Reshaping a nanobody against Fe2+ transport system protein A

The surface this nanobody covers has two parts: a patch of short strands and turns rich in hydrophobic side chains, and a more polar loop near the start of the chain. Both belong to Fe2+ transport system protein A from Hydrogenophilus thermoluteolus. Every structure and binding effect described here is computed, not measured.

Target: MIAVTQTHRSVEPSVEQTTQPLWQLAQGASAILAAIEGSDAERLRLLHLGFLPGRRVRMAHHRANHCVVQVGCSRYALAKAVADRIQVVILAGGNEERQ

Starting nanobody: QVQLVESGGGLVQAGGTLKLSCAASGSISNLFSMAWYRQAPGKQRELVASIYSAGVILYADSVKGRFTISKDNAENTLYLRMNSLKPEDTAVYYCKASVLGSHPLPGYWGQGTQVTVSS

In silico complex, binder last:
Amino acid sequence: MIAVTQTHRSVEPSVEQTTQPLWQLAQGASAILAAIEGSDAERLRLLHLGFLPGRRVRMAHHRANHCVVQVGCSRYALAKAVADRIQVVILAGGNEERQ
Amino acid sequence: QVQLVESGGGLVQAGGTLKLSCAASGSISNLFSMAWYRQAPGKQRELVASIYSAGVILYADSVKGRFTISKDNAENTLYLRMNSLKPEDTAVYYCKASVLGSHPLPGYWGQGTQVTVSS
Repeated sequence: MIAVTQTHRSVEPSVEQTTQPLWQLAQGASAILAAIEGSDAERLRLLHLGFLPGRRVRMAHHRANHCVVQVGCSRYALAKAVADRIQVVILAGGNEERQ
Repeated sequence: QVQLVESGGGLVQAGGTLKLSCAASGSISNLFSMAWYRQAPGKQRELVASIYSAGVILYADSVKGRFTISKDNAENTLYLRMNSLKPEDTAVYYCKASVLGSHPLPGYWGQGTQVTVSS
């Protein structure tokens, strides 16, 4: 008898909107901006640039220590540390998803 | 803190139309997204369509062009207009809301409404 089990239901549905750091978004992929972590000053600066919850962000270029992302019509170069503090919800572009 | 009540399900012939509603109440000032999911017997719950607080709308490929999601912000009601229904659309349809908060974002579900499409 195989314990089919997956205790975690690895297919744990995306019942909660799981988020991940923007840095982990693959080049060419899009996601929805969910939250900005860090100091109030860092959050406010990104908000003023247009990083608002619910907006689409696209990873235009992914380099070793920085990335370029598109939000609206603008592109922004972000250090890895900044992109690590931005949480996004992945848009499932027809890849794996178990729901 | 968020309550969701779905309505509008029922039995319909293939090719027909239904409009689902989901009324949201409670602590809804920080909504991030609302969405429709569905679950057919023996299958996992799958995303059908979603709308995010900044207006981004997404559809599953299987419903694109046939279903339309919308939200009435004054009534805090999410809708799904389903046209050209197929037997494969038979499922319980669930409303989901996510709110801004900690990771993962807190989510709330309605009880579901049955949609049955006969051939």

Residues are numbered sequentially along each chain, not by an antibody scheme. Each mutant is built on the running best and compared with it, and mutations are always in the binder.

1. The first mutant combines Y52N and L100H. In CDR2, Tyr52 rests against the target's Ile32; in CDR3, Leu100 touches the target's Pro53. Predicted affinity for the target: much worsened. No reliable pose emerges. Both mutations make a hydrophobic contact more polar, so either could be responsible.

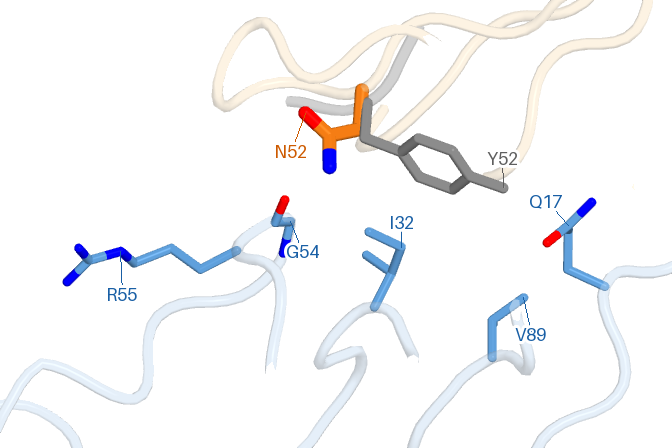
Y52N laid onto the earlier pose near the target's Gln17, Ile32 and Val89, with the old side chain gray, the new one orange and target residues blue. Each close-up shows one of several predicted models, with close polar atoms joined by dashes; the text counts only contacts that most of the models share.

2. V99L lengthens a CDR3 side chain that has no lasting contact with the target. The variant is predicted to bind about equally well, and is not kept. Leu99 makes no lasting contact either, though the pose shifts and binder Gly107 gains a backbone hydrogen bond with the target's Val15.

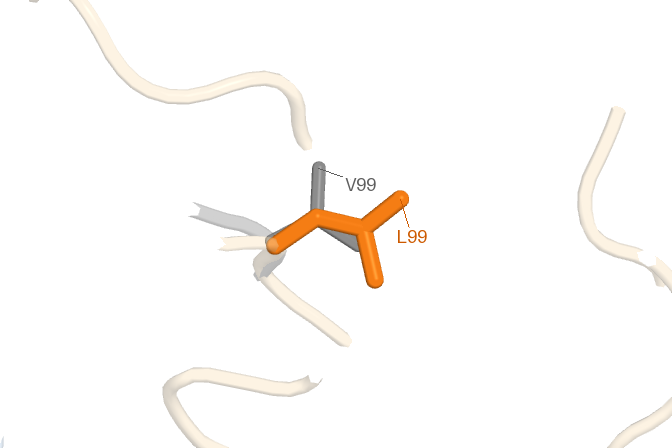
V99L, with the old binder laid onto the new pose and no target residue close enough to draw.

3. Next come S53T and L105D. Ser53 in CDR2 hydrogen-bonds to the backbone of the target's Pro53, while Leu105 in CDR3 lies against the target's Gln17 and pairs with it backbone to backbone. By the model's reckoning, this is a far weaker binder than the running best. Its placement is uncertain. Putting a charge where leucine packed may be costly, but threonine's extra methyl could also contribute.

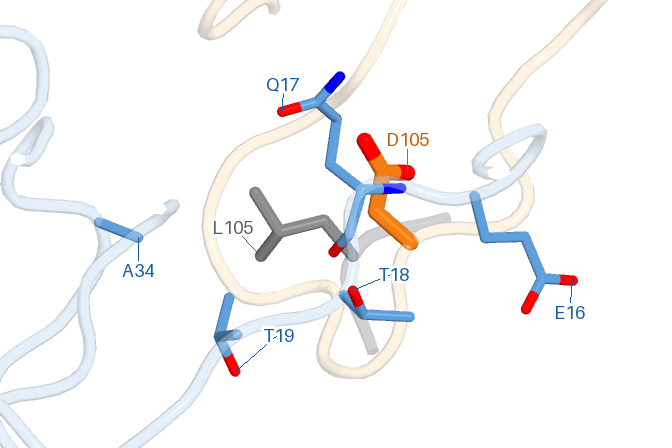
L105D laid onto the earlier pose, beside the target's Glu16, Gln17, Thr18 and Thr19.

4. F32W enlarges a CDR1 ring nestled among the target's Ile32, Leu33, Ala34, Gly54 and Val89. Flagging this one as predicted to be far looser than the running best. The model cannot settle on a complex, which suggests that the hydrophobic patch lacks room for tryptophan.

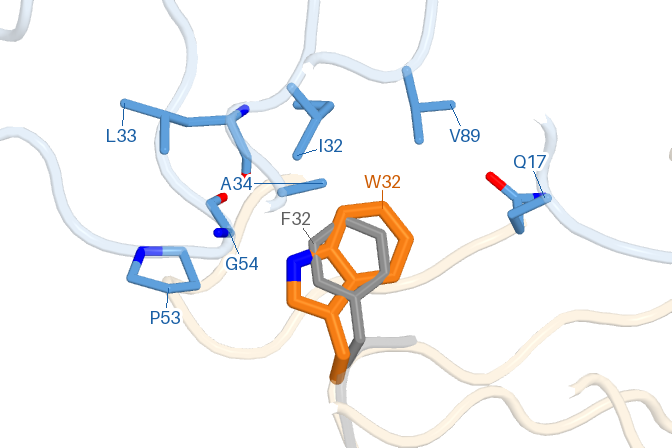
F32W laid onto the earlier pose, among the target's Ile32, Leu33, Ala34, Gly54 and Val89.

5. S33N alters a CDR1 serine that only grazes the target's Gln17. Predicted affinity: about maintained, so serine stays. Asn33 hydrogen-bonds to that glutamine and binder Ile57 reaches the target's Gln99, but binder Phe32 loses the target's Leu33 and Gly54. Gains and losses may cancel.

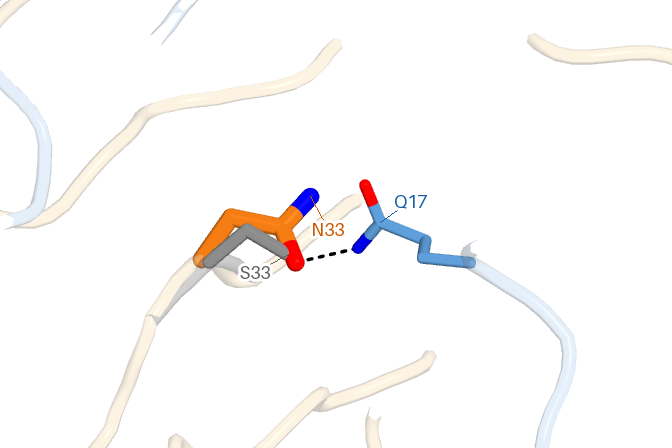
S33N near the target's Gln17, with the old binder laid onto the new pose.

6. V56Y replaces a CDR2 valine that sits against the target's Ile32 and Arg56. The variant is predicted to bind worse. No dependable pose is found, perhaps because this spot suits a compact hydrophobic side chain better than a long ring.

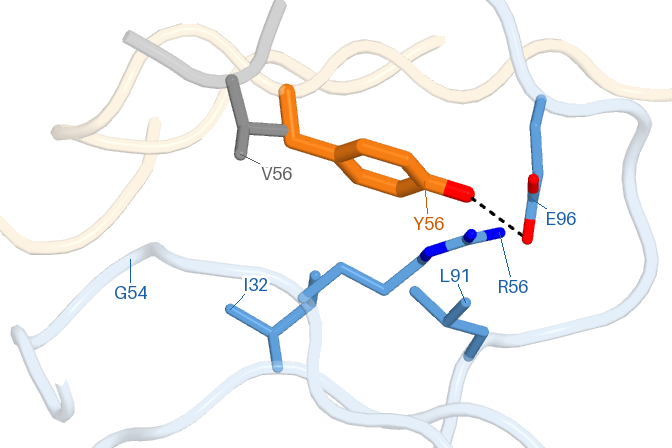
V56Y with the target's Ile32, Gly54, Arg56, Leu91 and Glu96.

7. This mutant pairs A54K with S102G. Ala54 in CDR2 touches the target's Gly54 and Arg55, while Ser102 in CDR3 has no persistent contact. The model rates it a stronger binder, and it becomes the running best. Lys54 keeps alanine's contacts and adds the target's Leu52, while Gly102 stays uninvolved. Binder Tyr52 gains the target's Leu91, and binder Ser53 loses its hydrogen bond. Lysine's long hydrocarbon stem may help, but so might glycine's flexibility.

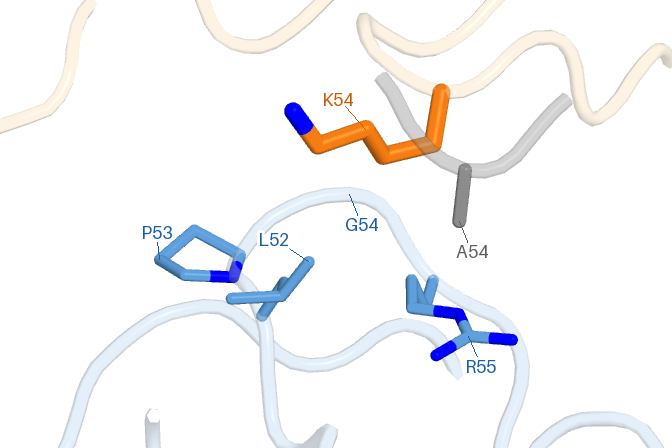
A54K beside the target's Leu52, Pro53, Gly54 and Arg55.

8. S98E puts an acid in CDR3, where serine just brushes the target's Gln17. It is expected to be far looser than the running best. The binder no longer docks convincingly. Crowding, or repulsion from the target's neighbouring Glu16, could explain this.

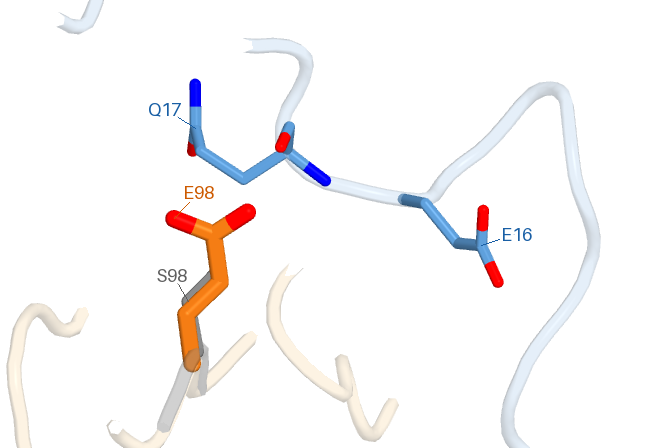
S98E laid onto the earlier pose, near the target's Glu16 and Gln17.

9. L58D swaps a CDR2 leucine, which leans on the target's Leu91, for aspartate. Predicted affinity: improved, making this the running best. Asp58 still touches that leucine, adds the target's Ala92, and hydrogen-bonds to the backbone of both Ala92 and Gly93. Exposed backbone amides are good partners for a short carboxylate, which likely explains the gain. The pose also shifts: binder Phe32 and Ser33 engage the target's Gln17 and framework Tyr37 meets the target's Val15, though binder His103 loses a hydrogen bond to the target's Glu37.

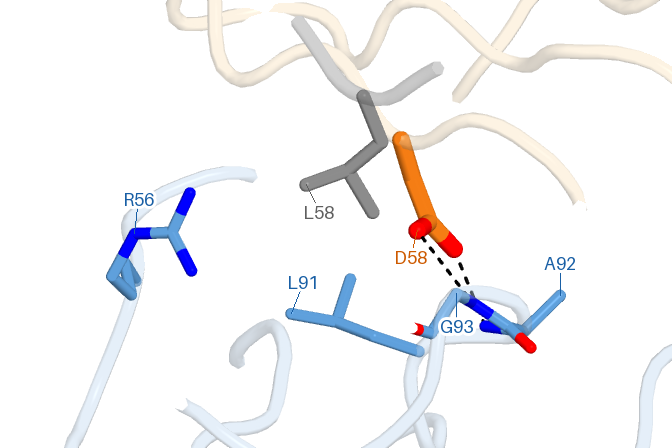
L58D with the target's Arg56, Leu91, Ala92 and Gly93.

10. L100F and G107Y add two rings to CDR3. Leu100 touches the target's Ala34 and Pro53, and Gly107 has no regular partner. The variant is predicted to bind far worse. Phe100 keeps leucine's contacts and Tyr107 reaches the target's Glu16, but binder Phe32 and Ser33 let go of the target's Gln17, and binder Lys96 loses its hydrogen bond to the target's Val15 backbone. Either ring may be displacing the target's loop.

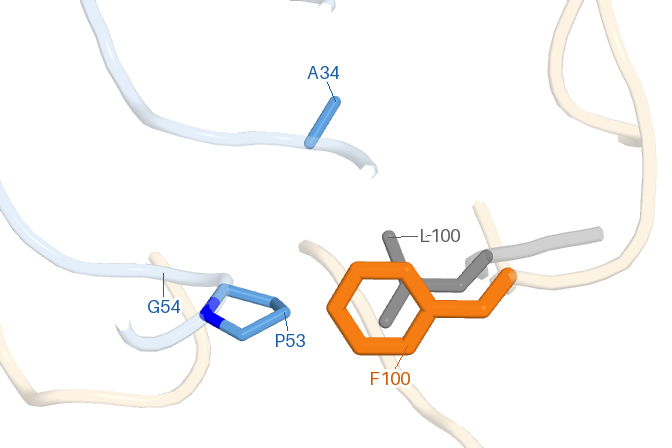
L100F beside the target's Ala34, Pro53 and Gly54.

11. F32L and K54L introduce two leucines. Phe32 now contacts the target's Gln17, Ile32, Ala34, Gly54 and Val89, and Lys54 lies along the target's Leu52, Gly54 and Arg55. By the model's reckoning, the result is a weaker binder. Leu32 only skims the patch, Leu54 misses the target's Leu52, and the contacts of binder Ser33 and Tyr37 disappear. Both replacements seem too short, though their effects cannot be separated.

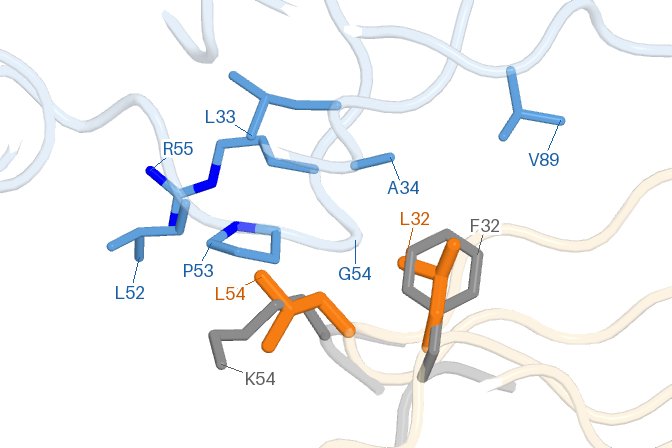
F32L and K54L with the target's Leu33, Ala34, Leu52, Gly54, Arg55 and Val89.

12. H103R changes a CDR3 histidine that hydrogen-bonds to the target's Thr19 and touches the target's Gln87. Flagging it as predicted to be tighter, and it takes over as the running best. Arg103 keeps the glutamine contact and trades the hydrogen bond for a salt bridge with the target's Glu37. Its greater reach and dependable positive charge plausibly account for the gain.

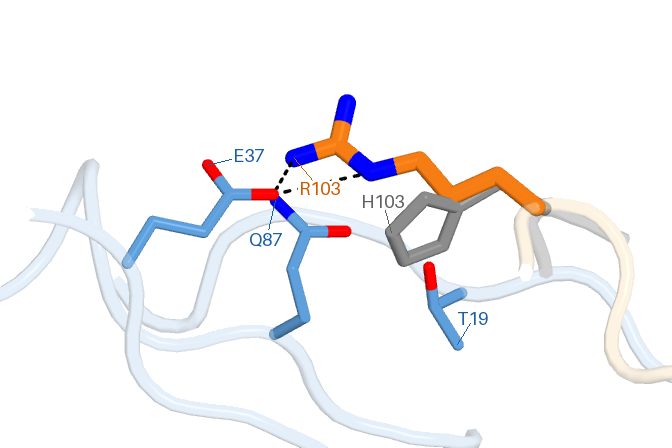
H103R with the target's Thr19, Glu37 and Gln87.

13. L105T and P106Y change adjacent CDR3 residues. Leu105 pairs with the backbone of the target's Gln17 and lies against that residue and Thr19, while Pro106 has no stable contact. Predicted affinity: much worsened. The pose shifts, and Thr105 touches the target's Glu16 and Gln17 but lacks the backbone pairing. Tyr106 finds no partner, and other contacts are reshuffled. Losing the pairing may unsettle the target's loop.

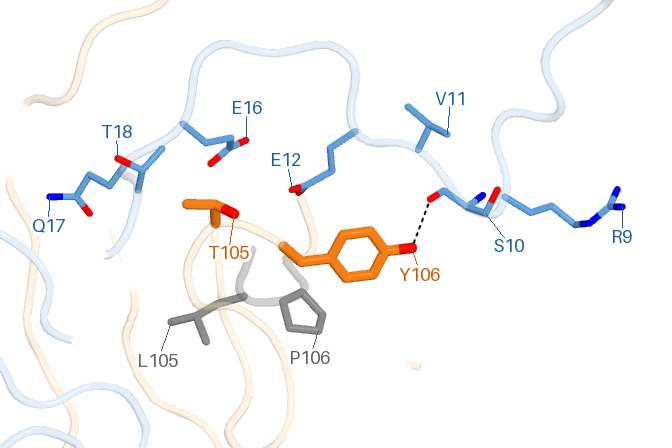
L105T and P106Y near the target's Glu16, Gln17 and Thr18, with the old binder laid onto the new pose.

14. P106Y now changes that noncontacting proline alone. The variant is predicted to bind worse. Tyr106 again holds nothing, the pose moves, binder Leu100 loses the target's Ala34, and binder Pro104 loses the target's Glu16 and Thr18. Proline may be bracing CDR3. The drop is smaller than in the double mutant, suggesting that L105T carries its own cost.

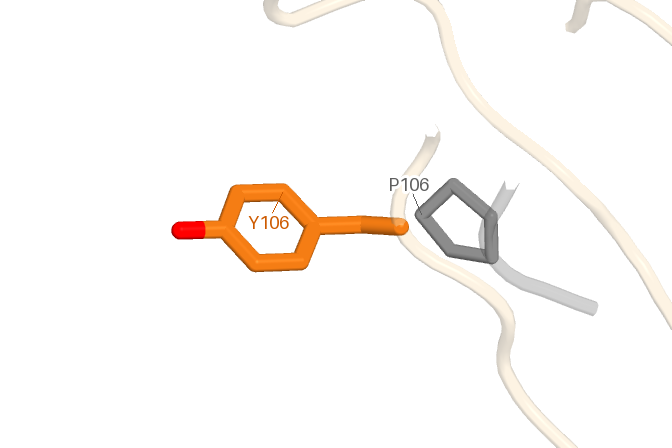
P106Y, with no target residue close enough to draw.

15. F32Y adds a hydroxyl to the ring seated by the target's Ile32, Ala34 and Val89. The model reckons it a far weaker binder and offers no trustworthy pose. As with tryptophan, the site seems unable to take anything larger or more polar than phenylalanine.

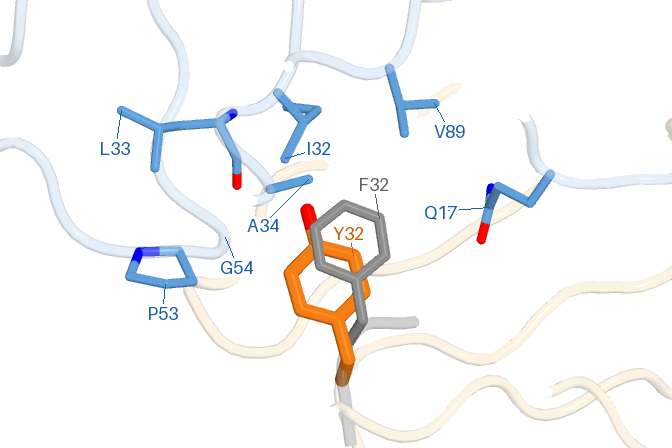
F32Y laid onto the earlier pose, among the target's Gln17, Ile32, Ala34, Gly54 and Val89.

16. V56T and L105T introduce two threonines. Val56 touches the target's Ile32 and Arg56, and Leu105 holds the target's Gln17 and Thr19. This mutant is expected to be far looser than the running best. In a shifted pose, Thr56 retains only the isoleucine contact, Thr105 disengages, and binder Ser98 loses a hydrogen bond to the target's Gln17. Both positions may prefer hydrophobic side chains, but the blame cannot be divided.

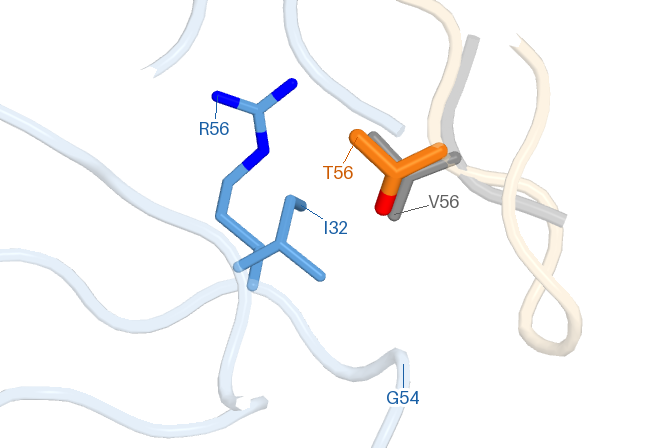
V56T with the target's Ile32, Gly54 and Arg56.

The overall best is mutant 12, which carries A54K, L58D, S102G and H103R. It is predicted to bind far better than the starting nanobody, with moderate confidence in the modelled interface.

Final nanobody: QVQLVESGGGLVQAGGTLKLSCAASGSISNLFSMAWYRQAPGKQRELVASIYSKGVIDYADSVKGRFTISKDNAENTLYLRMNSLKPEDTAVYYCKASVLGGRPLPGYWGQGTQVTVSS

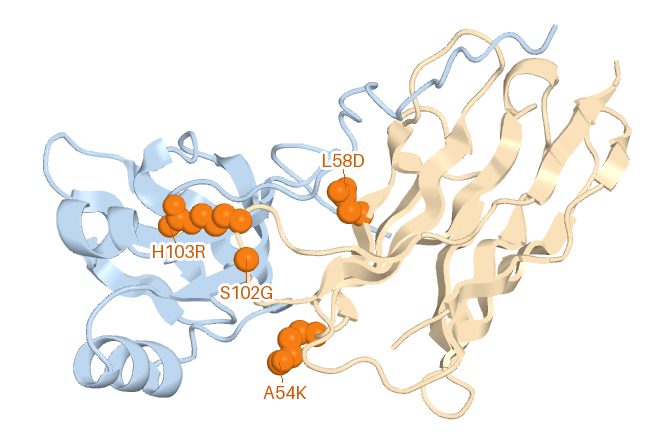
The final complex, with the target pale blue, the binder pale orange and side chains that differ from the start as orange spheres.

So what does this target want? On its hydrophobic patch around Ile32, Ala34, Pro53 and Val89, the predictions favor a close fit from the binder: phenylalanine at 32 and compact valine at 56, supported by Tyr52 and Leu100. Around the edges, they favor binder Asp58 against the target's Ala92 and Gly93 backbone, and binder Arg103 against the target's Glu37. Binder Lys54 may help too, though it arrived together with Gly102.

The target's loop from Ser14 to Thr19 is held by binder Ser33, Lys96, Ser98, Pro104 and Leu105, along with framework Tyr37, Arg45 and Trp109. Here the predictions favor preserving Leu105's backbone pairing and the proline at 106. They argue against larger rings at binder positions 32 and 56, glutamate at 98 and, less certainly because these were only tried in pairs, polar replacements for Tyr52, Leu100 or Leu105 and added rings at 100 or 107.